The target is septicolysin, from Metamycoplasma hominis.

Target sequence: MKLSIKEIIKKIKLLELDLEDLKKEESKENFIVYLENKRPTNIEYDYQDYSNKIKNLYNEIFKLRTLVQVTNINTITSYKKHSISELIILLAQKSNQLERLQEMRDCKKISRVTTNDGQNEYTEYLFDPKMVAIELRKLNKEISEIQIAIDSANINTLVEVK

Starting minibinder sequence: SDRRVRSLAEIGEIVAEVLAEVAEMPPGSTLGVLDGHVIVSLKRGAPDPGDPSPESDPRYAVVEIVDSATGRRWRLVLPATATADEVEAAMRRQ

A model of the two together, with the target as the first chain:
């Protein structure tokens, strides 16, 4: 059966939820509390059974995550012929820069306050917020294009899980 | 599913089957396979003017192989028509 990268990522997320649920279930069952001379005799906790189930989930997650990683490295997108893995890196970097440029764009180039002595004190930013706004617009367009390319590749790239 | 460690010959058979499939897909297509412990990703070459490399030649594919049971990895550039024996031989040369 062929699945998209997007579908494989969804399977990984579901497996990770199953793993967390299994660990929570175990933590509620791996001990007993009893009064002196009242130890229960019918205890159903099986350490090895839980360990095997957890190990199997980790192994499946590992295989699927490795498959996605290898596929992301090998898949070339429409965006400047970068691989999916390269685009993920670029997207993170450009998204971080977005916050910086948004703050700088919102600065007032020159502002004034009057001191207690009645003198004017000026704060002047040493960059042009209007030029920052132009760069921000370009950056937003680039982020959008990269995201579209990643999304398209995640839907269109097929993987067969046997 | 199959949990046993596979031989290079068995991995070669898996890869050759997927190569034949990706060869029928458009140039630049990628196909991945998870079969037991064997992970494969294939990318068929896409023409790129001025790049004579096999990676940009639709007659070839870039093949990434990971054997998750042993941790061994291979990166091969193979003809899309490569047989299982040719895949195995390429794996052994690495």
């Amino acid at each position: 059966m062929k699945l998209s990268i997007k579908e494989i990522i969804k399977k990984i997320k579901l497996l990770e939820l199953d793993l967390e649920d299994l660990k929570k279930e175990e933590s509620k069952e791996n001990f007993i509390v009893y009064l002196e001379n009242k130890r229960p005799t019918n205890i159903e906790y099986d350490y090895q059974d839980y360990s095997n189930k957890i190990k199997n989930l980790y192994n499946e997650i590992f295989k699927l995550r490795t498959l996605v990683q290898v596929t992301n490295i090998n898949t070339i997108t429409s965006y400047k012929k970068h691989s999916i893995s390269e685009l993920i890196i670029l997207l993170a970097q450009k998204s971080n820069q977005l916050e910086r440029l948004q703050e700088m764009r919102d600065c007032k180039k020159i502002s004034r306050v009057t001191t207690n002595d009645g003198q004017n004190e000026y704060t002047e930013y040493l960059f042009d917020p209007k030029m920052v706004a132009i760069e921000l617009r370009k950056l937003n367009k680039e982020i959008s294009e990269i995201q579209i390319a990643i999304d398209s590749a995640n839907i269109n790239t097929l993987v067969e899980v046997k | 599913s199959d949990r046993r460690v596979r031989s290079l010959a068995e991995i070669g058979e898996i890869v050759a089957e997927v190569l034949a499939e990706v060869a029928e897909m458009p140039p630049g297509s990628t196909l991945g396979v998870l079969d037991g412990h064997v992970i494969v990703s294939l990318k068929r070459g896409a023409p790129d003017p001025g790049d004579p490399s096999p990676e940009s030649d639709p007659r070839y594919a870039v093949v990434e192989i990971v054997d998750s049971a042993t941790g061994r990895r291979w990166r091969l550039v193979l003809p899309a028509t490569a047989t299982a024996d040719e895949v195995e031989a390429a794996m052994r040369r690495q």

Every structure and binding effect here is inferred by computation, not measured.

## Round 1: K43R

We begin with K43R, on the binder's second strand, where Lys43 rests against the target's Ile76. Predicted affinity following this swap turns out lower, so the starting sequence remains our working design. The variant can't be placed on the target with confidence, which leaves us no contacts to explain why such a conservative change costs anything.

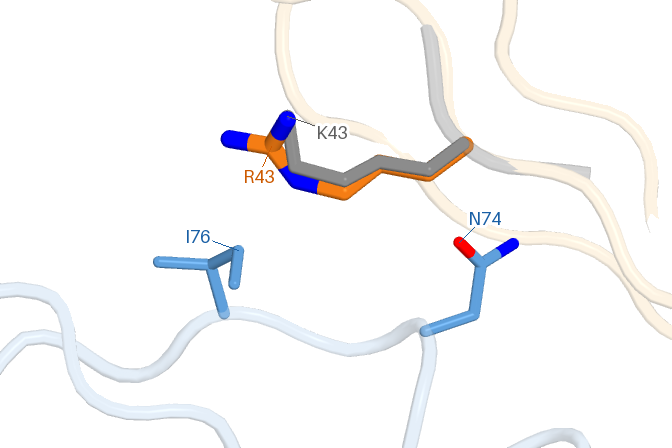
K43R laid onto the earlier design's pose, with the old side chain gray, the new one orange, and target Asn74 and Ile76 blue. These views use one predicted model apiece and draw its polar contacts as dashes; the text goes by what most predictions agree on, which may be fewer bonds.

## Round 2: G32I+V40T+D48H

Now take three swaps together. The binder's Gly32 forms backbone hydrogen bonds with target Leu158 and Glu160, Val40 grazes target Leu67, and Asp48 makes a salt bridge with target Lys81.

Here's the takeaway for G32I+V40T+D48H: predicted binding deteriorates. No reliable arrangement emerges. A branched isoleucine might crowd the paired strands, but we can't separate that from the other changes.

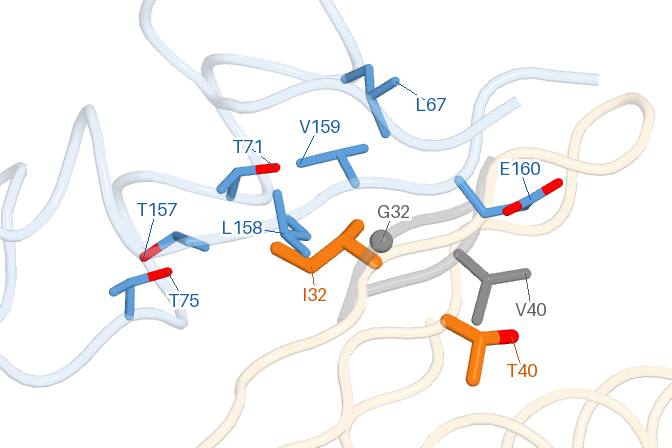
G32I and V40T, with target residues including Leu67, Thr71, Leu158 and Glu160.

## Round 3: E64L

On the binder's third strand, Glu64 lies against Val70 and Asn74 of a target helix. With E64L, binding is expected to increase greatly relative to the working design, and we carry this swap forward.

The leucine keeps both contacts and also reaches target Ile73. Think about what the glutamate has to do: hold a charge against a partly greasy surface, with no salt bridge to compensate. A nonpolar side chain probably covers that patch at much lower cost.

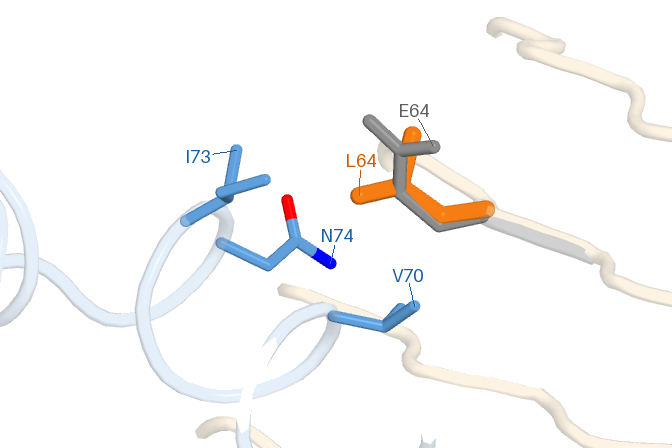
E64L beside target Val70, Ile73 and Asn74.

## Round 4: S41L

The binder's Ser41, on the second strand, touches target Val70 and Asn74, and hydrogen bonds to that asparagine through both backbone and side chain. S41L versus the working design: much weaker, by prediction.

We get no trustworthy placement. Leucine removes the hydroxyl and adds bulk, and either could be responsible.

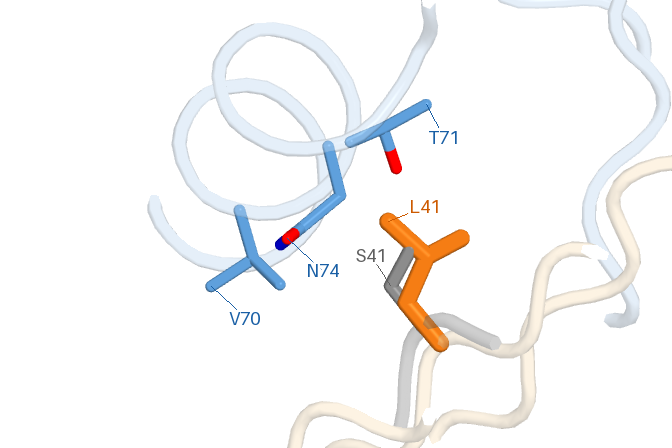
S41L beside target Val70, Thr71 and Asn74.

## Round 5: S41A

S41A trims that same serine, the partner of target Asn74, to a methyl group. This swap probably impairs binding severely, going by the computation.

Again the complex is uncertain. Since alanine is smaller than serine, crowding can't explain both results. The simpler inference is that the side chain's hydrogen bond matters.

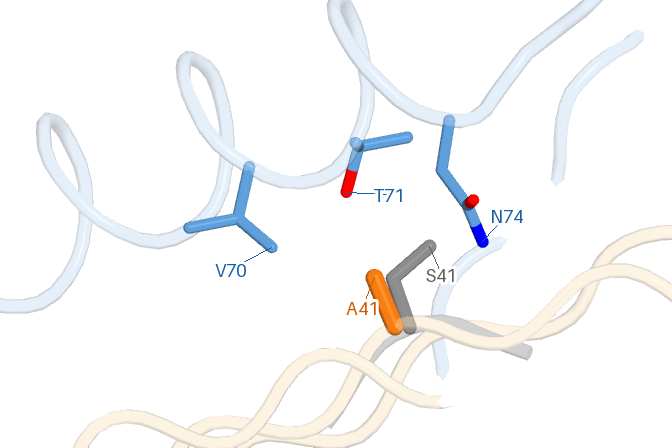
S41A with target Val70, Thr71 and Asn74.

## Round 6: D35A+S41D+D48L

Here Ser41, beside target Asn74, becomes aspartate, while the binder gives up Asp35 and Asp48, its salt bridge partners for target Lys162 and Lys81. Modelled engagement of the target by this variant wanes sharply.

There's no dependable structure to inspect. Charged aspartate can't donate a hydrogen bond as serine does, which fits the previous rounds, though removing the salt bridges could also contribute.

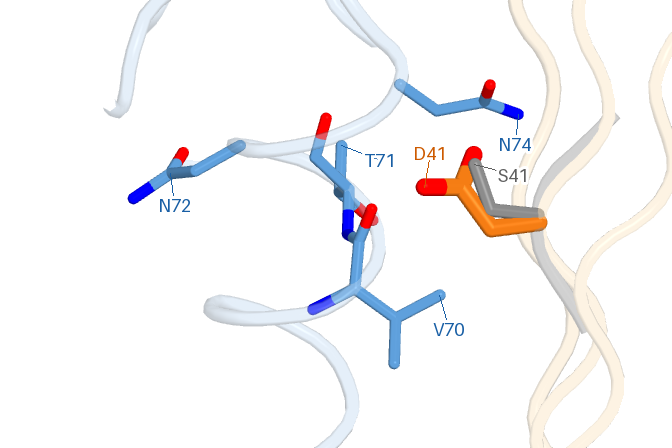
S41D laid onto the earlier design's pose, near target Val70, Thr71, Asn72 and Asn74.

## Round 7: L31R

Let's move to the binder's first strand, where Leu31 leans on target Lys2 and Leu158. Computed affinity following L31R turns out lower.

Arginine still touches Leu158, but it brings a positive charge close to Lys2. The binder also loses backbone hydrogen bonds from Gly32 to target Leu158 and from Val62 to target Asn74. Repulsion plausibly unsettles the fit.

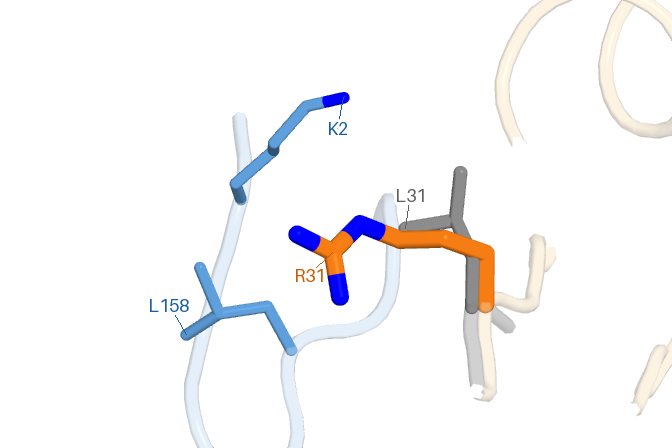
L31R beside target Lys2 and Leu158.

## Round 8: E21Q+L34Y+V66I

The binder's Glu21, on its first helix, pairs with target Lys2 while sitting near the like charge of Glu160. Binder Leu34 nestles against target Lys63, Leu64 and Val161, its backbone bonded to Glu160 and Lys162. Binder Val66 touches target Thr66.

The takeaway for E21Q+L34Y+V66I: predicted binding deteriorates badly. No convincing complex forms. Tyrosine may be too large for the leucine's niche, but that swap isn't tested alone.

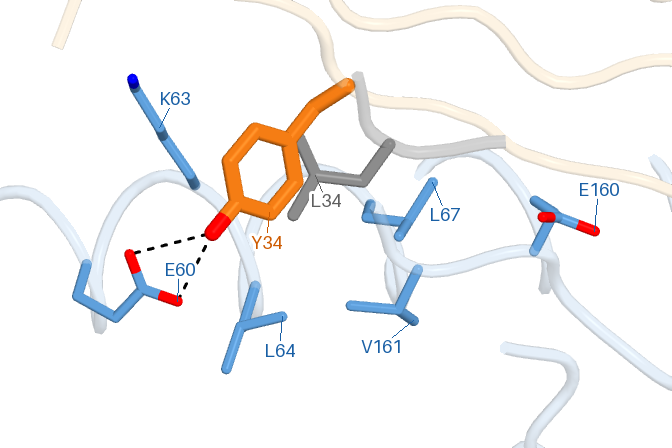
L34Y among target Glu60, Lys63, Leu64, Leu67, Glu160 and Val161.

## Round 9: K43R

K43R comes up again, now with E64L in place and the binder's Lys43 touching both Asn74 and Ile76 on the target. Binding is expected to increase relative to the working design, so the arginine stays.

It keeps those contacts and adds a hydrogen bond to the backbone of Asn74, which may outweigh the contacts lost with target Phe62, Lys63 and Thr66. Compare this with the first round: the same swap has opposite outcomes in designs that differ only at binder position 64.

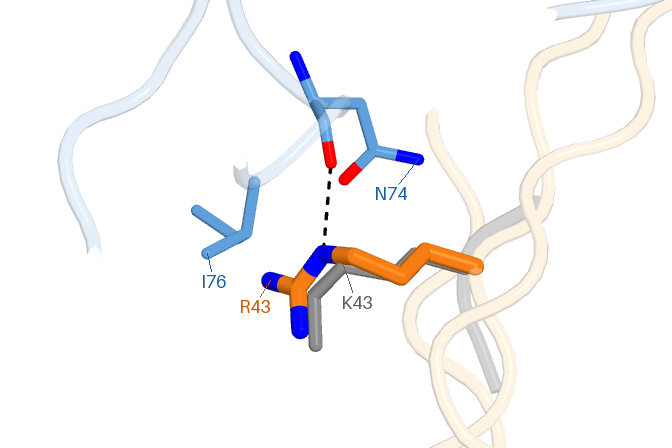
K43R beside target Asn74 and Ile76.

## Round 10: R3D+L42A+S68L

These three binder residues are at most loosely engaged. Arg3, in a loop, has no lasting target contact, Leu42 skims target Asn74, and Ser68, in another loop, brushes target Phe62 and Lys63. R3D+L42A+S68L versus the working design: stronger, by prediction. All three go forward.

Asp3 now forms a salt bridge with Lys63, and Leu68 settles against Phe62 and Lys63, while Ala42 remains peripheral. Charge pairing and nonpolar burial could both help, even as binder Asp35 loses its salt bridge to target Lys162. We can't divide up the credit.

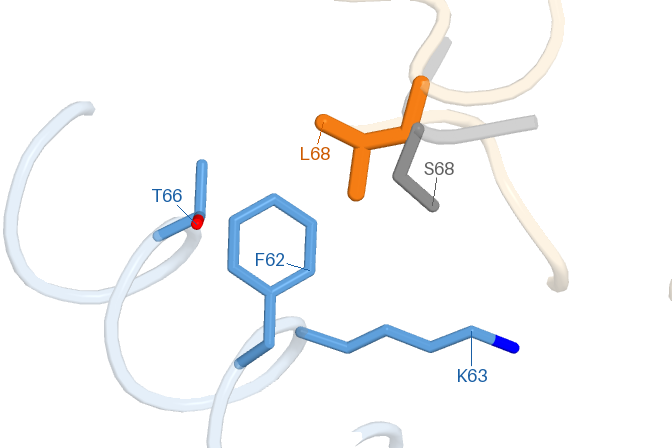
S68L beside target Phe62, Lys63 and Thr66.

## Round 11: G32V

Back to the binder's Gly32, whose backbone pairs with target Leu158 and Glu160. G32V probably impairs binding, according to the modelling.

Valine preserves that pairing and adds contacts with target Leu67 and Thr71, while binder Thr30 loses touch with target Thr75. The contacts alone don't explain the decline. Perhaps fitting a side chain here strains the surroundings.

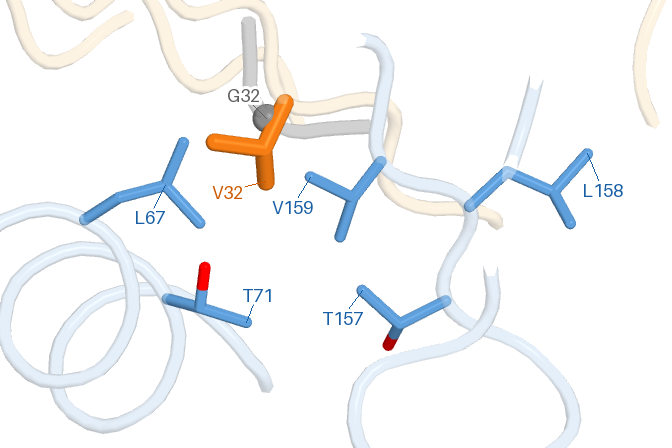
G32V among target Leu67, Thr71, Thr157, Leu158 and Val159.

## Round 12: G32M

G32M gives that same strand-pairing glycine a longer, flexible side chain. Predicted engagement of the target wanes steeply.

Methionine reaches target Val70, Thr71 and Val159, but the backbone bond to Leu158 disappears, and binder Leu31 comes away from target Lys2 and Leu158. Taken with valine, this suggests that bulk here wedges the partners apart, whatever new contacts it makes.

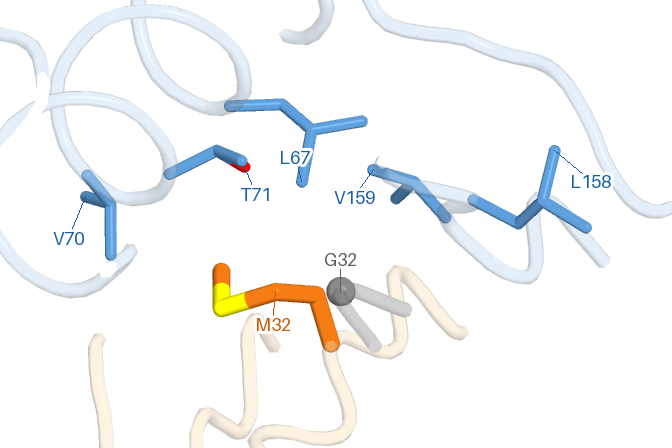
G32M among target Leu67, Val70, Thr71, Leu158 and Val159.

## Round 13: T30W+D35E+L64F

All three side chains grow in this round. The binder's Thr30 touches target Thr75 and Thr157 and pairs its backbone with Leu158. Binder Asp35 lies against target Lys162, and binder Leu64 covers target Val70 and Asn74. Predicted affinity following these swaps turns out far lower.

Glu35 gains a salt bridge with Lys162. Trp30 spreads over target Thr71, Asn74, Thr157 and Val159 but loses the backbone bond, and its neighbour Leu31 disengages. Phe64 hardly reaches Asn74. Disturbed strand pairing and lost helix coverage are both plausible causes.

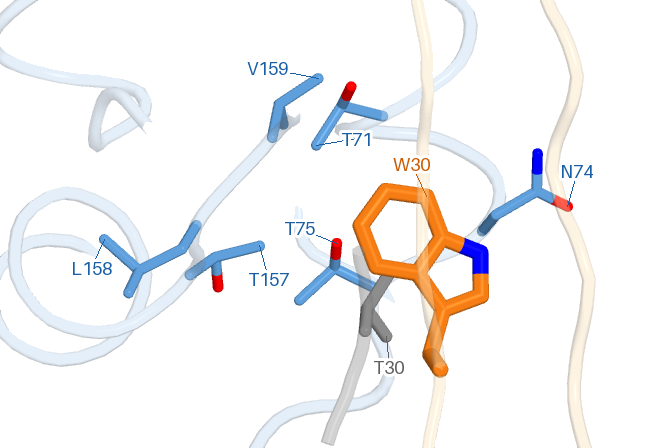
T30W with target Thr71, Asn74, Thr75, Thr157, Leu158 and Val159.

## Round 14: S1N+E17I+E21P

The binder's Ser1 just reaches target Lys162, while Glu17 and Glu21, on the first helix, form salt bridges with target Lys162 and Lys2 respectively. Here's the takeaway for S1N+E17I+E21P: computed binding deteriorates dramatically.

The variant finds no clear position on the target. Both acids are gone, and proline tends to break helices, so the damage could involve charge, folding or both.

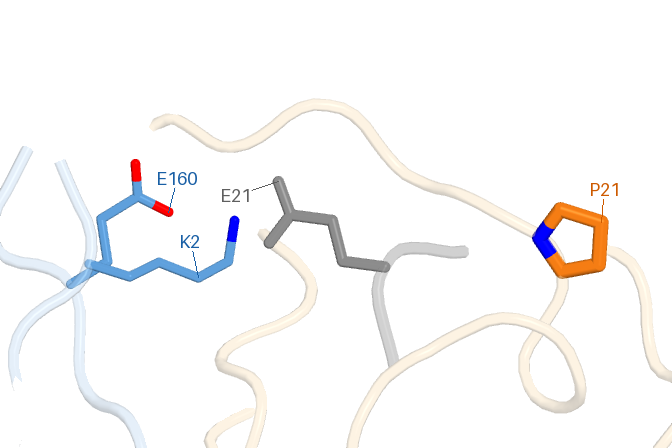
E21P laid onto the earlier design's pose, near target Lys2 and Glu160.

## Round 15: D35Y+S41N+V62Q

The binder's Asp35 touches target Lys162, while Ser41 and the backbone of Val62 hydrogen bond to target Asn74. With D35Y+S41N+V62Q, binding is expected to decrease relative to the working design.

All three replacements keep those interactions, so the cause is unclear, although binder Thr30 slips off target Thr157. Notice that asparagine, which can donate a hydrogen bond, is the only replacement for Ser41 seen in a well-defined complex.

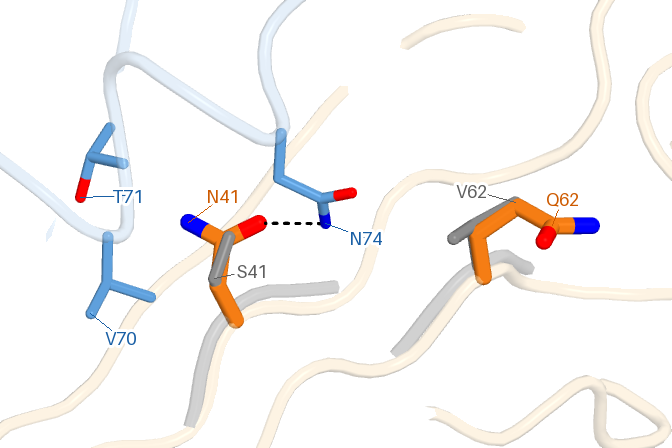
S41N and V62Q near target Val70, Thr71 and Asn74.

## Round 16: V62T

Now Val62 changes alone, on the binder's third strand, where its backbone bonds to target Asn74. V62T probably makes no real difference to binding, as modelled, and we keep valine.

Threonine retains the bond, and binder Leu64 picks up target Ile73. A similarly shaped side chain is presumably tolerated because the interaction runs through the backbone.

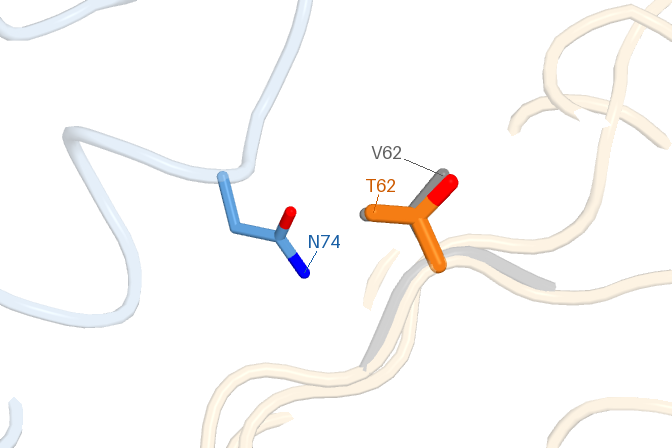
V62T beside target Asn74.

## Round 17: H37D+I39L+V87I

The binder's His37, in a loop, lightly brushes target Lys63. Its Ile39, on the second strand, sits against target Thr66, Leu67 and Val70, and its Val87, on the second helix, has no persistent target contact. Predicted engagement of the target by this variant wanes.

Asp37 gains a salt bridge with Lys63, Leu39 loses Val70, and Ile87 stays out of contact. Isoleucine's shape may suit the target helix better, though the swaps aren't separated.

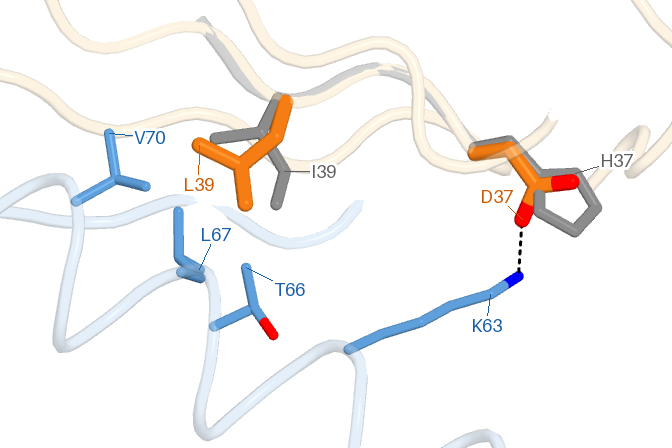
I39L and H37D near target Lys63, Thr66, Leu67 and Val70.

## Round 18: G36Q

Gly36, in a binder loop, makes only glancing contact with target Lys63. Predicted affinity following G36Q turns out essentially unchanged, so glycine stays.

Glutamine merely skims target Lys63 and Lys162, suggesting there's room here but little to grip. Binder Asp3 loses its salt bridge to Lys63 without an evident net cost.

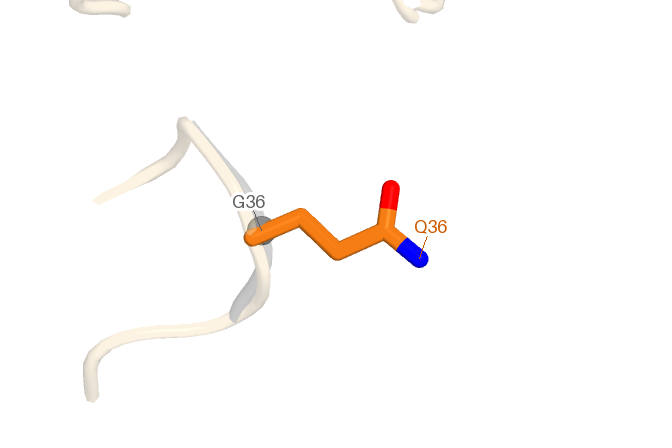
G36Q, with no target residue close enough to be drawn.

## What the predictions favor

The best design overall is the one from round 10, which carries R3D+L42A+K43R+E64L+S68L. It has a confidently modelled interface and is predicted to bind far better than the start.

Final sequence: SDDRVRSLAEIGEIVAEVLAEVAEMPPGSTLGVLDGHVIVSARRGAPDPGDPSPESDPRYAVVLIVDLATGRRWRLVLPATATADEVEAAMRRQ

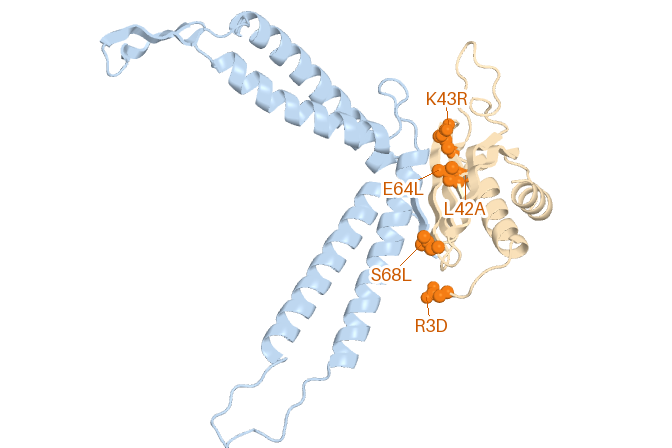
The whole final complex, with the target pale blue, the binder pale orange, and side chains that differ from the start as orange spheres.

So what does this target want from a binder? First, the predictions favor a strand, binder positions 30 to 34, that pairs backbone to backbone with target Leu158, Glu160 and Lys162. Glycine is preferred at 32, with threonine at 30 and leucines at 31 and 34 supplying side-chain contact.

Second, they favor aliphatic side chains along the target helix. Leucine at binder position 64 has the clearest support, while the evidence for Ile39 and Leu68 comes from combined swaps. Target Asn74 calls for polar partners: serine at binder position 41, the backbone at 62 and, once leucine occupies 64, arginine at 43.

Third, acids at binder positions 3, 17 and 21 complement the target's lysines, though an extra salt bridge doesn't guarantee a better design.

The predictions argue against bulk at binder position 32, positive charge at 31 and loss of the hydroxyl at 41. Less certainly, they also disfavor aromatics at 30, 34 and 64, and proline in the first helix. Above all, they favor adding contact only where the strand pairing and the bonds to target Asn74 stay intact.